Antibody variants against bacterial RsfS, mutation by mutation

A tryptophan on a helix near the C-terminus is the landmark of this site on the ribosomal silencing factor RsfS, alongside a largely hydrophobic sheet face and a loop containing threonines and aspartates. All structures and binding effects here were computed, not measured in a laboratory.

Target: MTNLATKNSDNLREIILEGLSDGKASDLKVFEVRDLTTIADYMVIATGTSTRQVKALSQRVSTLVKDAGYLVHGIEGEIGYEWVLVDVGDVLVHIMHPDTRAFYQLERLWESHVGT

Starting antibody Fv: VH: DVQLQESGPSLVKPSQTLSLTCSVTGDPDGVQLISWIRKFPGNRLEYMGYVFVYGAPYYNPSLKSRISITRDTSKNQYYLDLNSVTTEDTATYYCANNSPPYWGQGTLVTVSA VL: DIVLTQSPATLSVTPGNSVSLSCRASQSIGDKLHWYQQKSHESPRLLIKYASELESGIPSRFRGRGRGTRFRLSINSVETEDFGMYFCQQGLNRSFTFGGGTKLEIK

H: and L: mark the antibody's heavy and light chains, each numbered sequentially; unprefixed residues belong to the target. Each variant was built on, and compared with, the best design so far, the incumbent.

The first variant was L:Ser95Pro in CDR-L3, where the serine had no steady target contact. Computed binding went up, making this the incumbent. Proline made no steady contact either, though H:Tyr54 gained packing and a hydrogen bond with His94. Proline may have stiffened the loop, but the contacts offer no direct explanation.

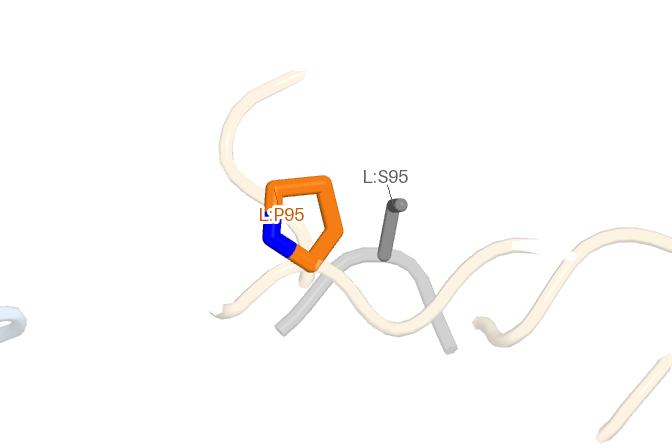
L:Ser95Pro, with the old side chain gray and the new one orange; target residues, blue in these close-ups, are too distant to appear here. These views use one predicted model apiece and draw its polar contacts as dashes; a bond that most other predictions lack is treated as absent in the text.

Next came H:Pro57Ala, H:Asn98Gln and L:Leu92Gly together. The proline had grazed Glu76, the leucine Asp90, and the asparagine, in CDR-H3, Leu36, Thr37 and Ile39. The predicted gain was large, and all three were kept. H:Ala57 still grazed Glu76 and L:Gly92 made no steady contact, while H:Gln98 hydrogen-bonded to Thr37 and Thr38, including the latter's backbone. Its longer reach plausibly helped, although this variant alone could not assign credit.

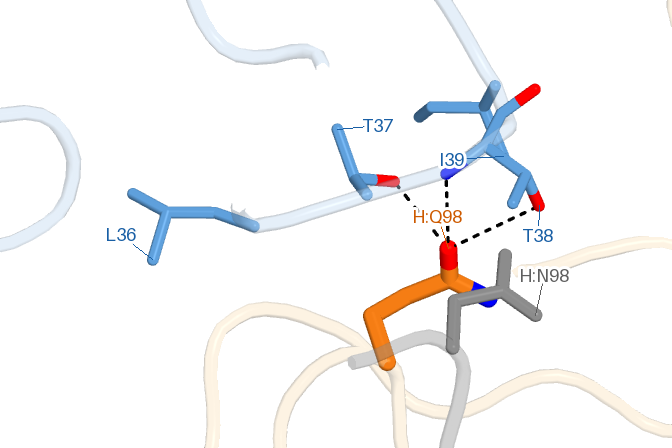
H:Asn98Gln beside Leu36, Thr37, Thr38 and Ile39.

H:Val31Pro, H:Leu33Met and H:Phe52Trp were then combined. The valine had brushed Leu109, the leucine had rested on Ile39, and the phenylalanine, in CDR-H2, had lain against Ile39, Met43, Leu92 and Trp110. This variant scored far below the incumbent. Proline lost contact, methionine kept Ile39, and tryptophan traded Ile39 and Trp110 for Leu85. The larger ring or a constrained CDR-H1 could have been responsible.

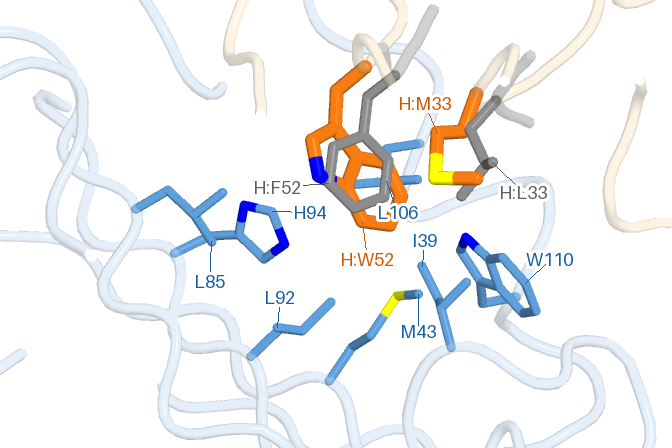
H:Phe52Trp and H:Leu33Met among Ile39, Met43, Leu85, Leu92 and Trp110.

H:Leu33Lys changed only the CDR-H1 leucine resting on Ile39. Predicted binding was sharply reduced. The complex could not be modelled with confidence, so the new contacts are unknown, but burying a charge against a hydrophobic side chain would likely be costly.

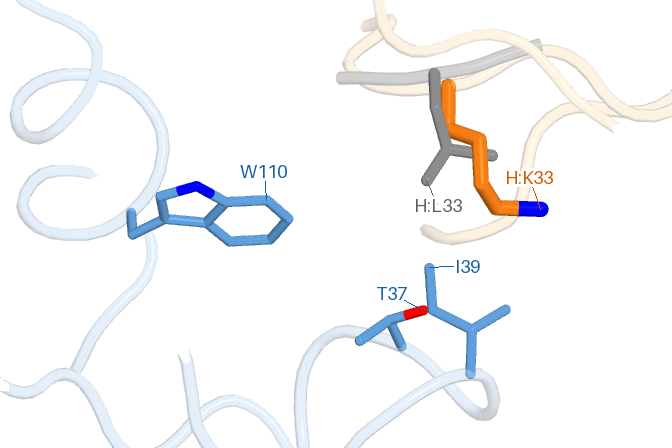
H:Leu33Lys near Thr37, Ile39 and Trp110.

H:Tyr54Ala replaced a CDR-H2 ring that touched Trp83, His94, Tyr104, Leu106 and Leu109 and hydrogen-bonded to His94. Computed binding went down steeply. Alanine retained only Trp83 and Tyr104, suggesting that a methyl group was too small to fill the space between sheet and helix.

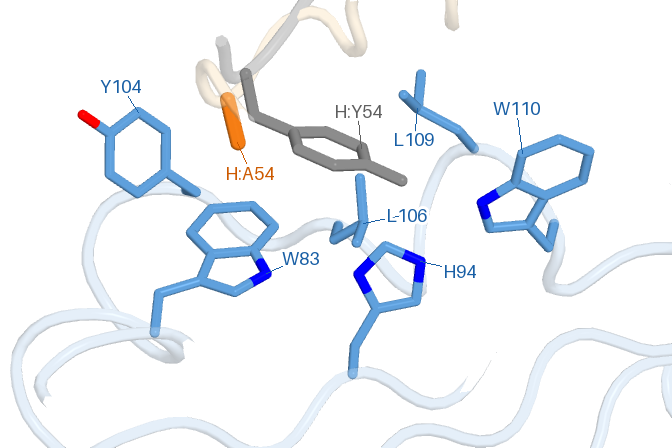
H:Tyr54Ala with Trp83, His94, Tyr104, Leu106 and Leu109.

Another variant joined H:Gln98Asn, H:Ser99Val and L:Arg94Gly. The glutamine had bonded to Thr37 and Thr38, the serine had touched Leu36, and the CDR-L3 arginine had lain on His73, bonded to the Ile39 backbone and formed a salt bridge with Asp87. It was a much poorer predicted binder. Asparagine held only Thr37, valine touched Leu36 and Thr37, and glycine made a backbone hydrogen bond to His73. Losing the Thr38 and Asp87 interactions may have outweighed the additions, including a salt bridge from H:Lys64 to Glu76.

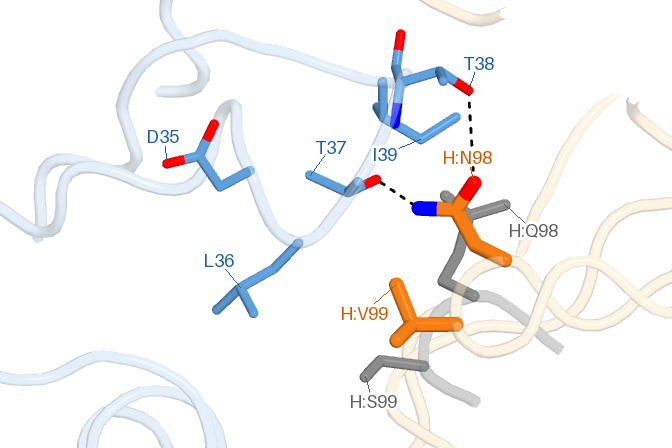
H:Gln98Asn and H:Ser99Val along the target stretch from Asp35 to Ile39.

H:Ala56Glu altered a CDR-H2 residue in light contact with Leu85. A large predicted loss followed. Glutamate packed against Leu85 but brought its charge close to Glu76, and that repulsion probably outweighed the added packing.

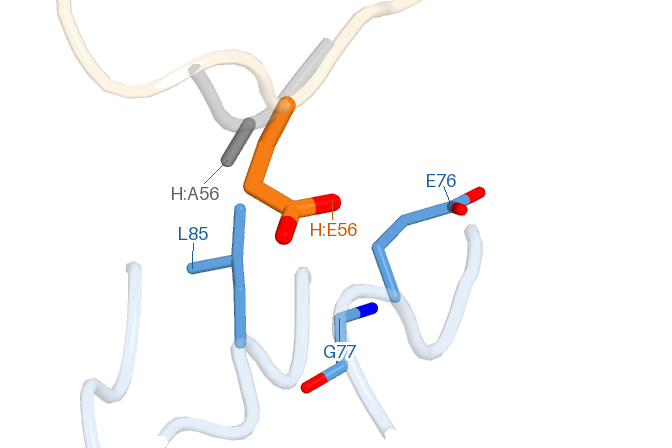
H:Ala56Glu near Glu76, Gly77 and Leu85.

H:Phe52Leu exchanged the ring lying against Ile39, Met43, Leu92 and Trp110 for a branched side chain. It scored well below the incumbent. Leucine only skimmed Ile39, Leu85 and His94, so hydrophobicity without the ring's size and shape seemed insufficient.

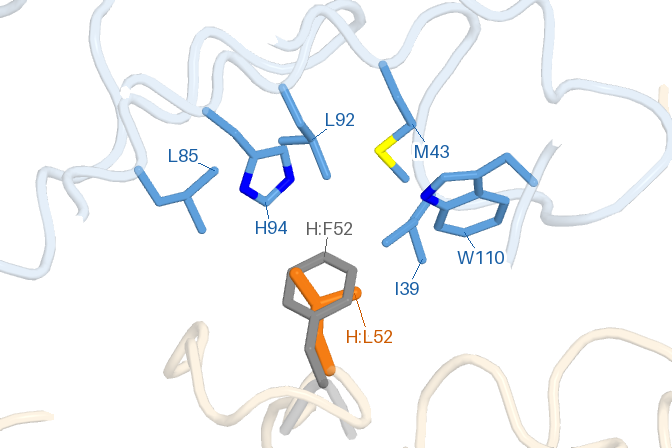
H:Phe52Leu among Ile39, Met43, Leu85, Leu92, His94 and Trp110.

H:Phe52Trp was then tried with H:Tyr54Phe and L:Tyr50Thr. Besides the heavy-chain rings at the hydrophobic patch and His94, this changed a CDR-L2 tyrosine that lay on Arg34 and Thr38 and bonded to the Thr37 backbone. Predicted binding was greatly reduced. Tryptophan kept its predecessor's partners this time, but H:Phe54 lost the His94 hydrogen bond, Tyr104 and Leu109, and L:Thr50 merely grazed Arg34. Either tyrosine may have mattered, though their effects could not be separated from the tryptophan's.

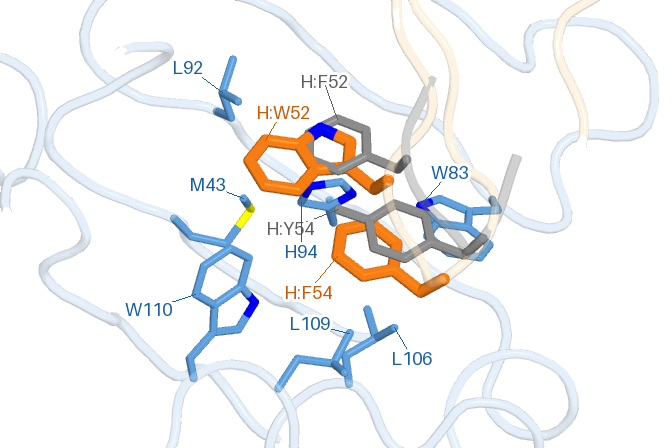
H:Tyr54Phe and H:Phe52Trp with Met43, Trp83, Leu92, His94 and Trp110.

L:Phe96Leu changed a CDR-L3 ring packed against Ile39. Computed binding went down. Leucine hardly reached Ile39, and L:Tyr50 lost its packing on Thr38, consistent with a looser hold on the target loop.

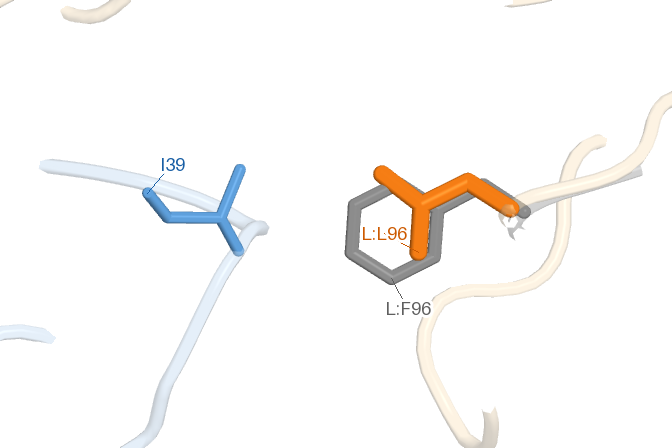
L:Phe96Leu beside Ile39.

H:Gln32Ile replaced the CDR-H1 glutamine lying on Trp110. The result was a predicted loss. Isoleucine also packed on Trp110, so the local contacts did not explain it, although H:Gln98 lost its bond to the Thr38 backbone.

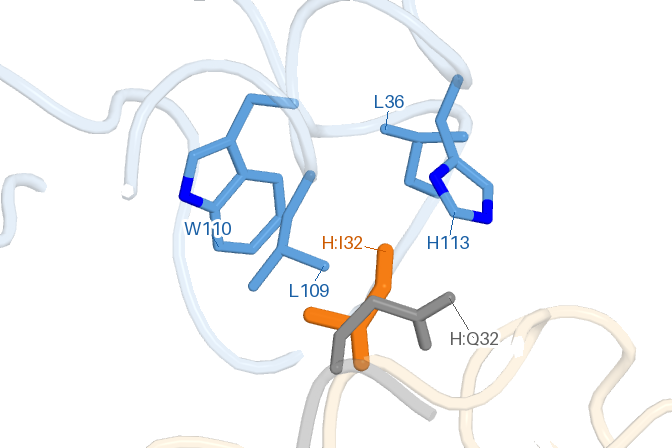
H:Gln32Ile near Leu36, Leu109, Trp110 and His113.

H:Tyr50Val altered another ring on Ile39, this one in CDR-H2. It proved a far poorer predicted binder. Valine made only glancing contact, and H:Leu33 and H:Phe52 also came away from Ile39, suggesting that the tyrosine supported the whole cluster.

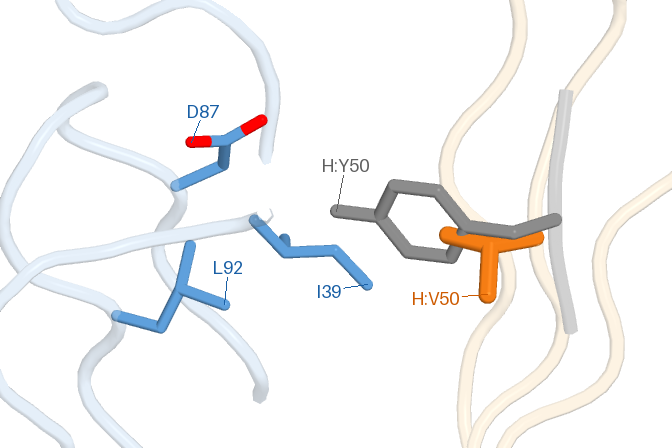
H:Tyr50Val with Ile39, Asp87 and Leu92.

L:Glu53Gly removed a CDR-L2 side chain that formed a salt bridge with Arg34 and sat close to Asp35. Predicted binding was improved, and this became the incumbent. Glycine made no steady contact, while H:Gln32 gained Leu106 and Leu109, and H:Phe52 gained His94 but left Ile39 and Trp110. Relieving repulsion from Asp35 may have been worth more than the bridge, especially as L:Asp31 still paired with Arg34.

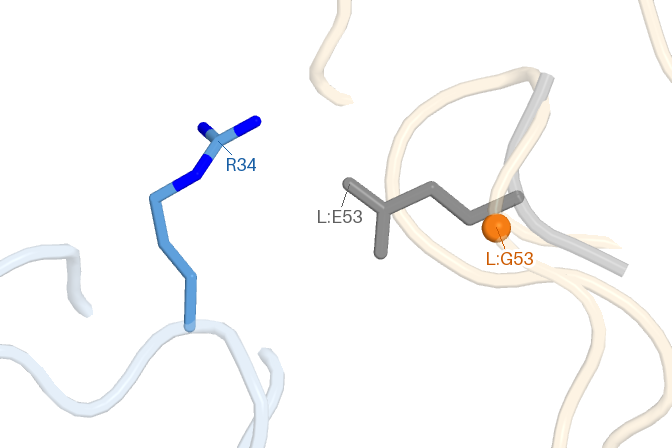
L:Glu53Gly beside Arg34.

H:Gly30Ser added a side chain where CDR-H1 brushed Leu109. Computed binding went down markedly. Serine brushed Leu109 too, but H:Gln98 lost hydrogen bonds to Thr37 and the Thr38 backbone. Perhaps the loop needed a backbone shape that glycine adopts more easily.

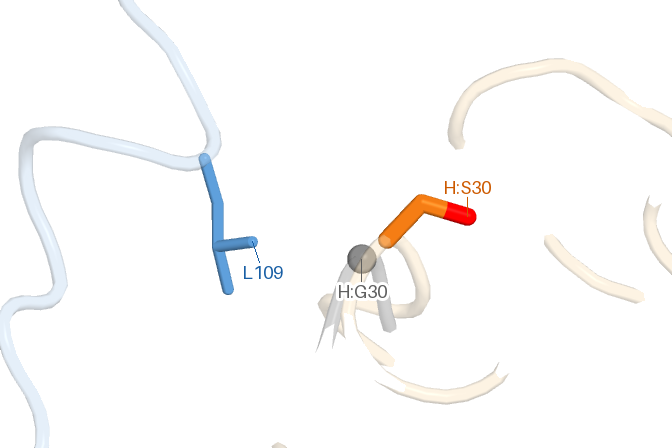
H:Gly30Ser beside Leu109.

H:Gln98Asn, on its own, shortened the side chain that bonded to Thr37 and Thr38 and packed on Ile39. It scored below the incumbent. Asparagine bonded only to the Leu36 backbone, supporting the inference that glutamine's reach contributed to the earlier gain.

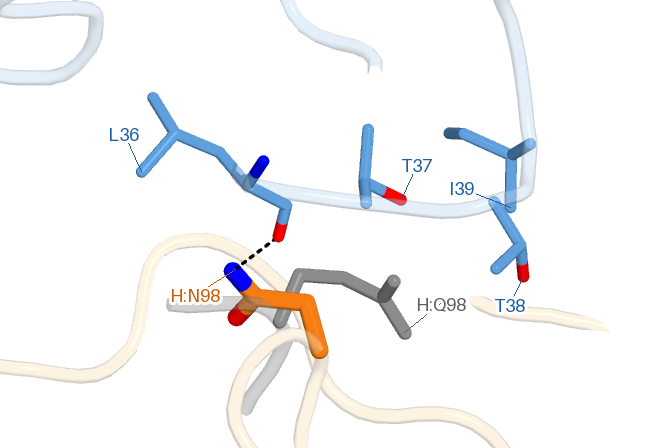
H:Gln98Asn with Leu36, Thr37, Thr38 and Ile39.

The best design overall carried H:Pro57Ala, H:Asn98Gln, L:Glu53Gly, L:Leu92Gly and L:Ser95Pro. It was a far better predicted binder than the start, with a confidently modelled interface.

Final sequence: VH: DVQLQESGPSLVKPSQTLSLTCSVTGDPDGVQLISWIRKFPGNRLEYMGYVFVYGAAYYNPSLKSRISITRDTSKNQYYLDLNSVTTEDTATYYCANQSPPYWGQGTLVTVSA VL: DIVLTQSPATLSVTPGNSVSLSCRASQSIGDKLHWYQQKSHESPRLLIKYASGLESGIPSRFRGRGRGTRFRLSINSVETEDFGMYFCQQGGNRPFTFGGGTKLEIK

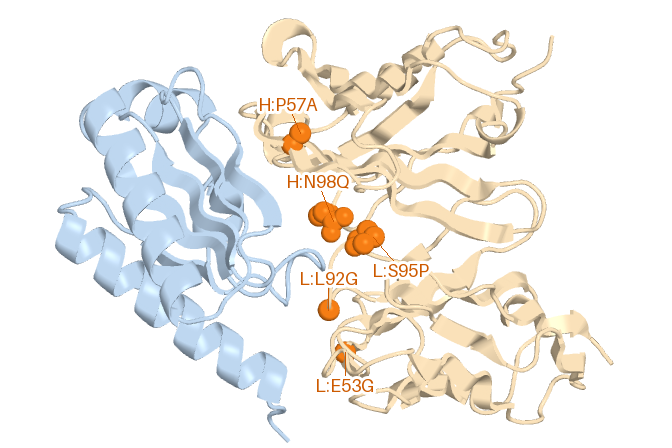
The final complex, with the target pale blue, the antibody pale orange and side chains differing from the start as orange spheres.

Against this target, the predictions favor large hydrophobic side chains around Ile39: H:Leu33, H:Tyr50 and L:Phe96. They favor aromatic rings on the sheet, with H:Phe52 over Met43, Leu85 and Leu92 and H:Tyr54 spanning Trp83, His94 and Tyr104. Glutamine suited both H:98, reaching Thr37 and Thr38, and H:32, against Trp110. L:Tyr50 on the target loop and the salt bridges from L:Asp31 to Arg34, L:Lys32 to Asp41 and Asp90, and L:Arg94 to Asp87 persisted, though none was tested alone. Proline at L:95 and glycine at H:30 and L:53 were preferred despite little or no contact. The predictions argue against shrinking the rings, putting lysine against Ile39, or placing an acid near Glu76 or Asp35, even one that makes an extra contact.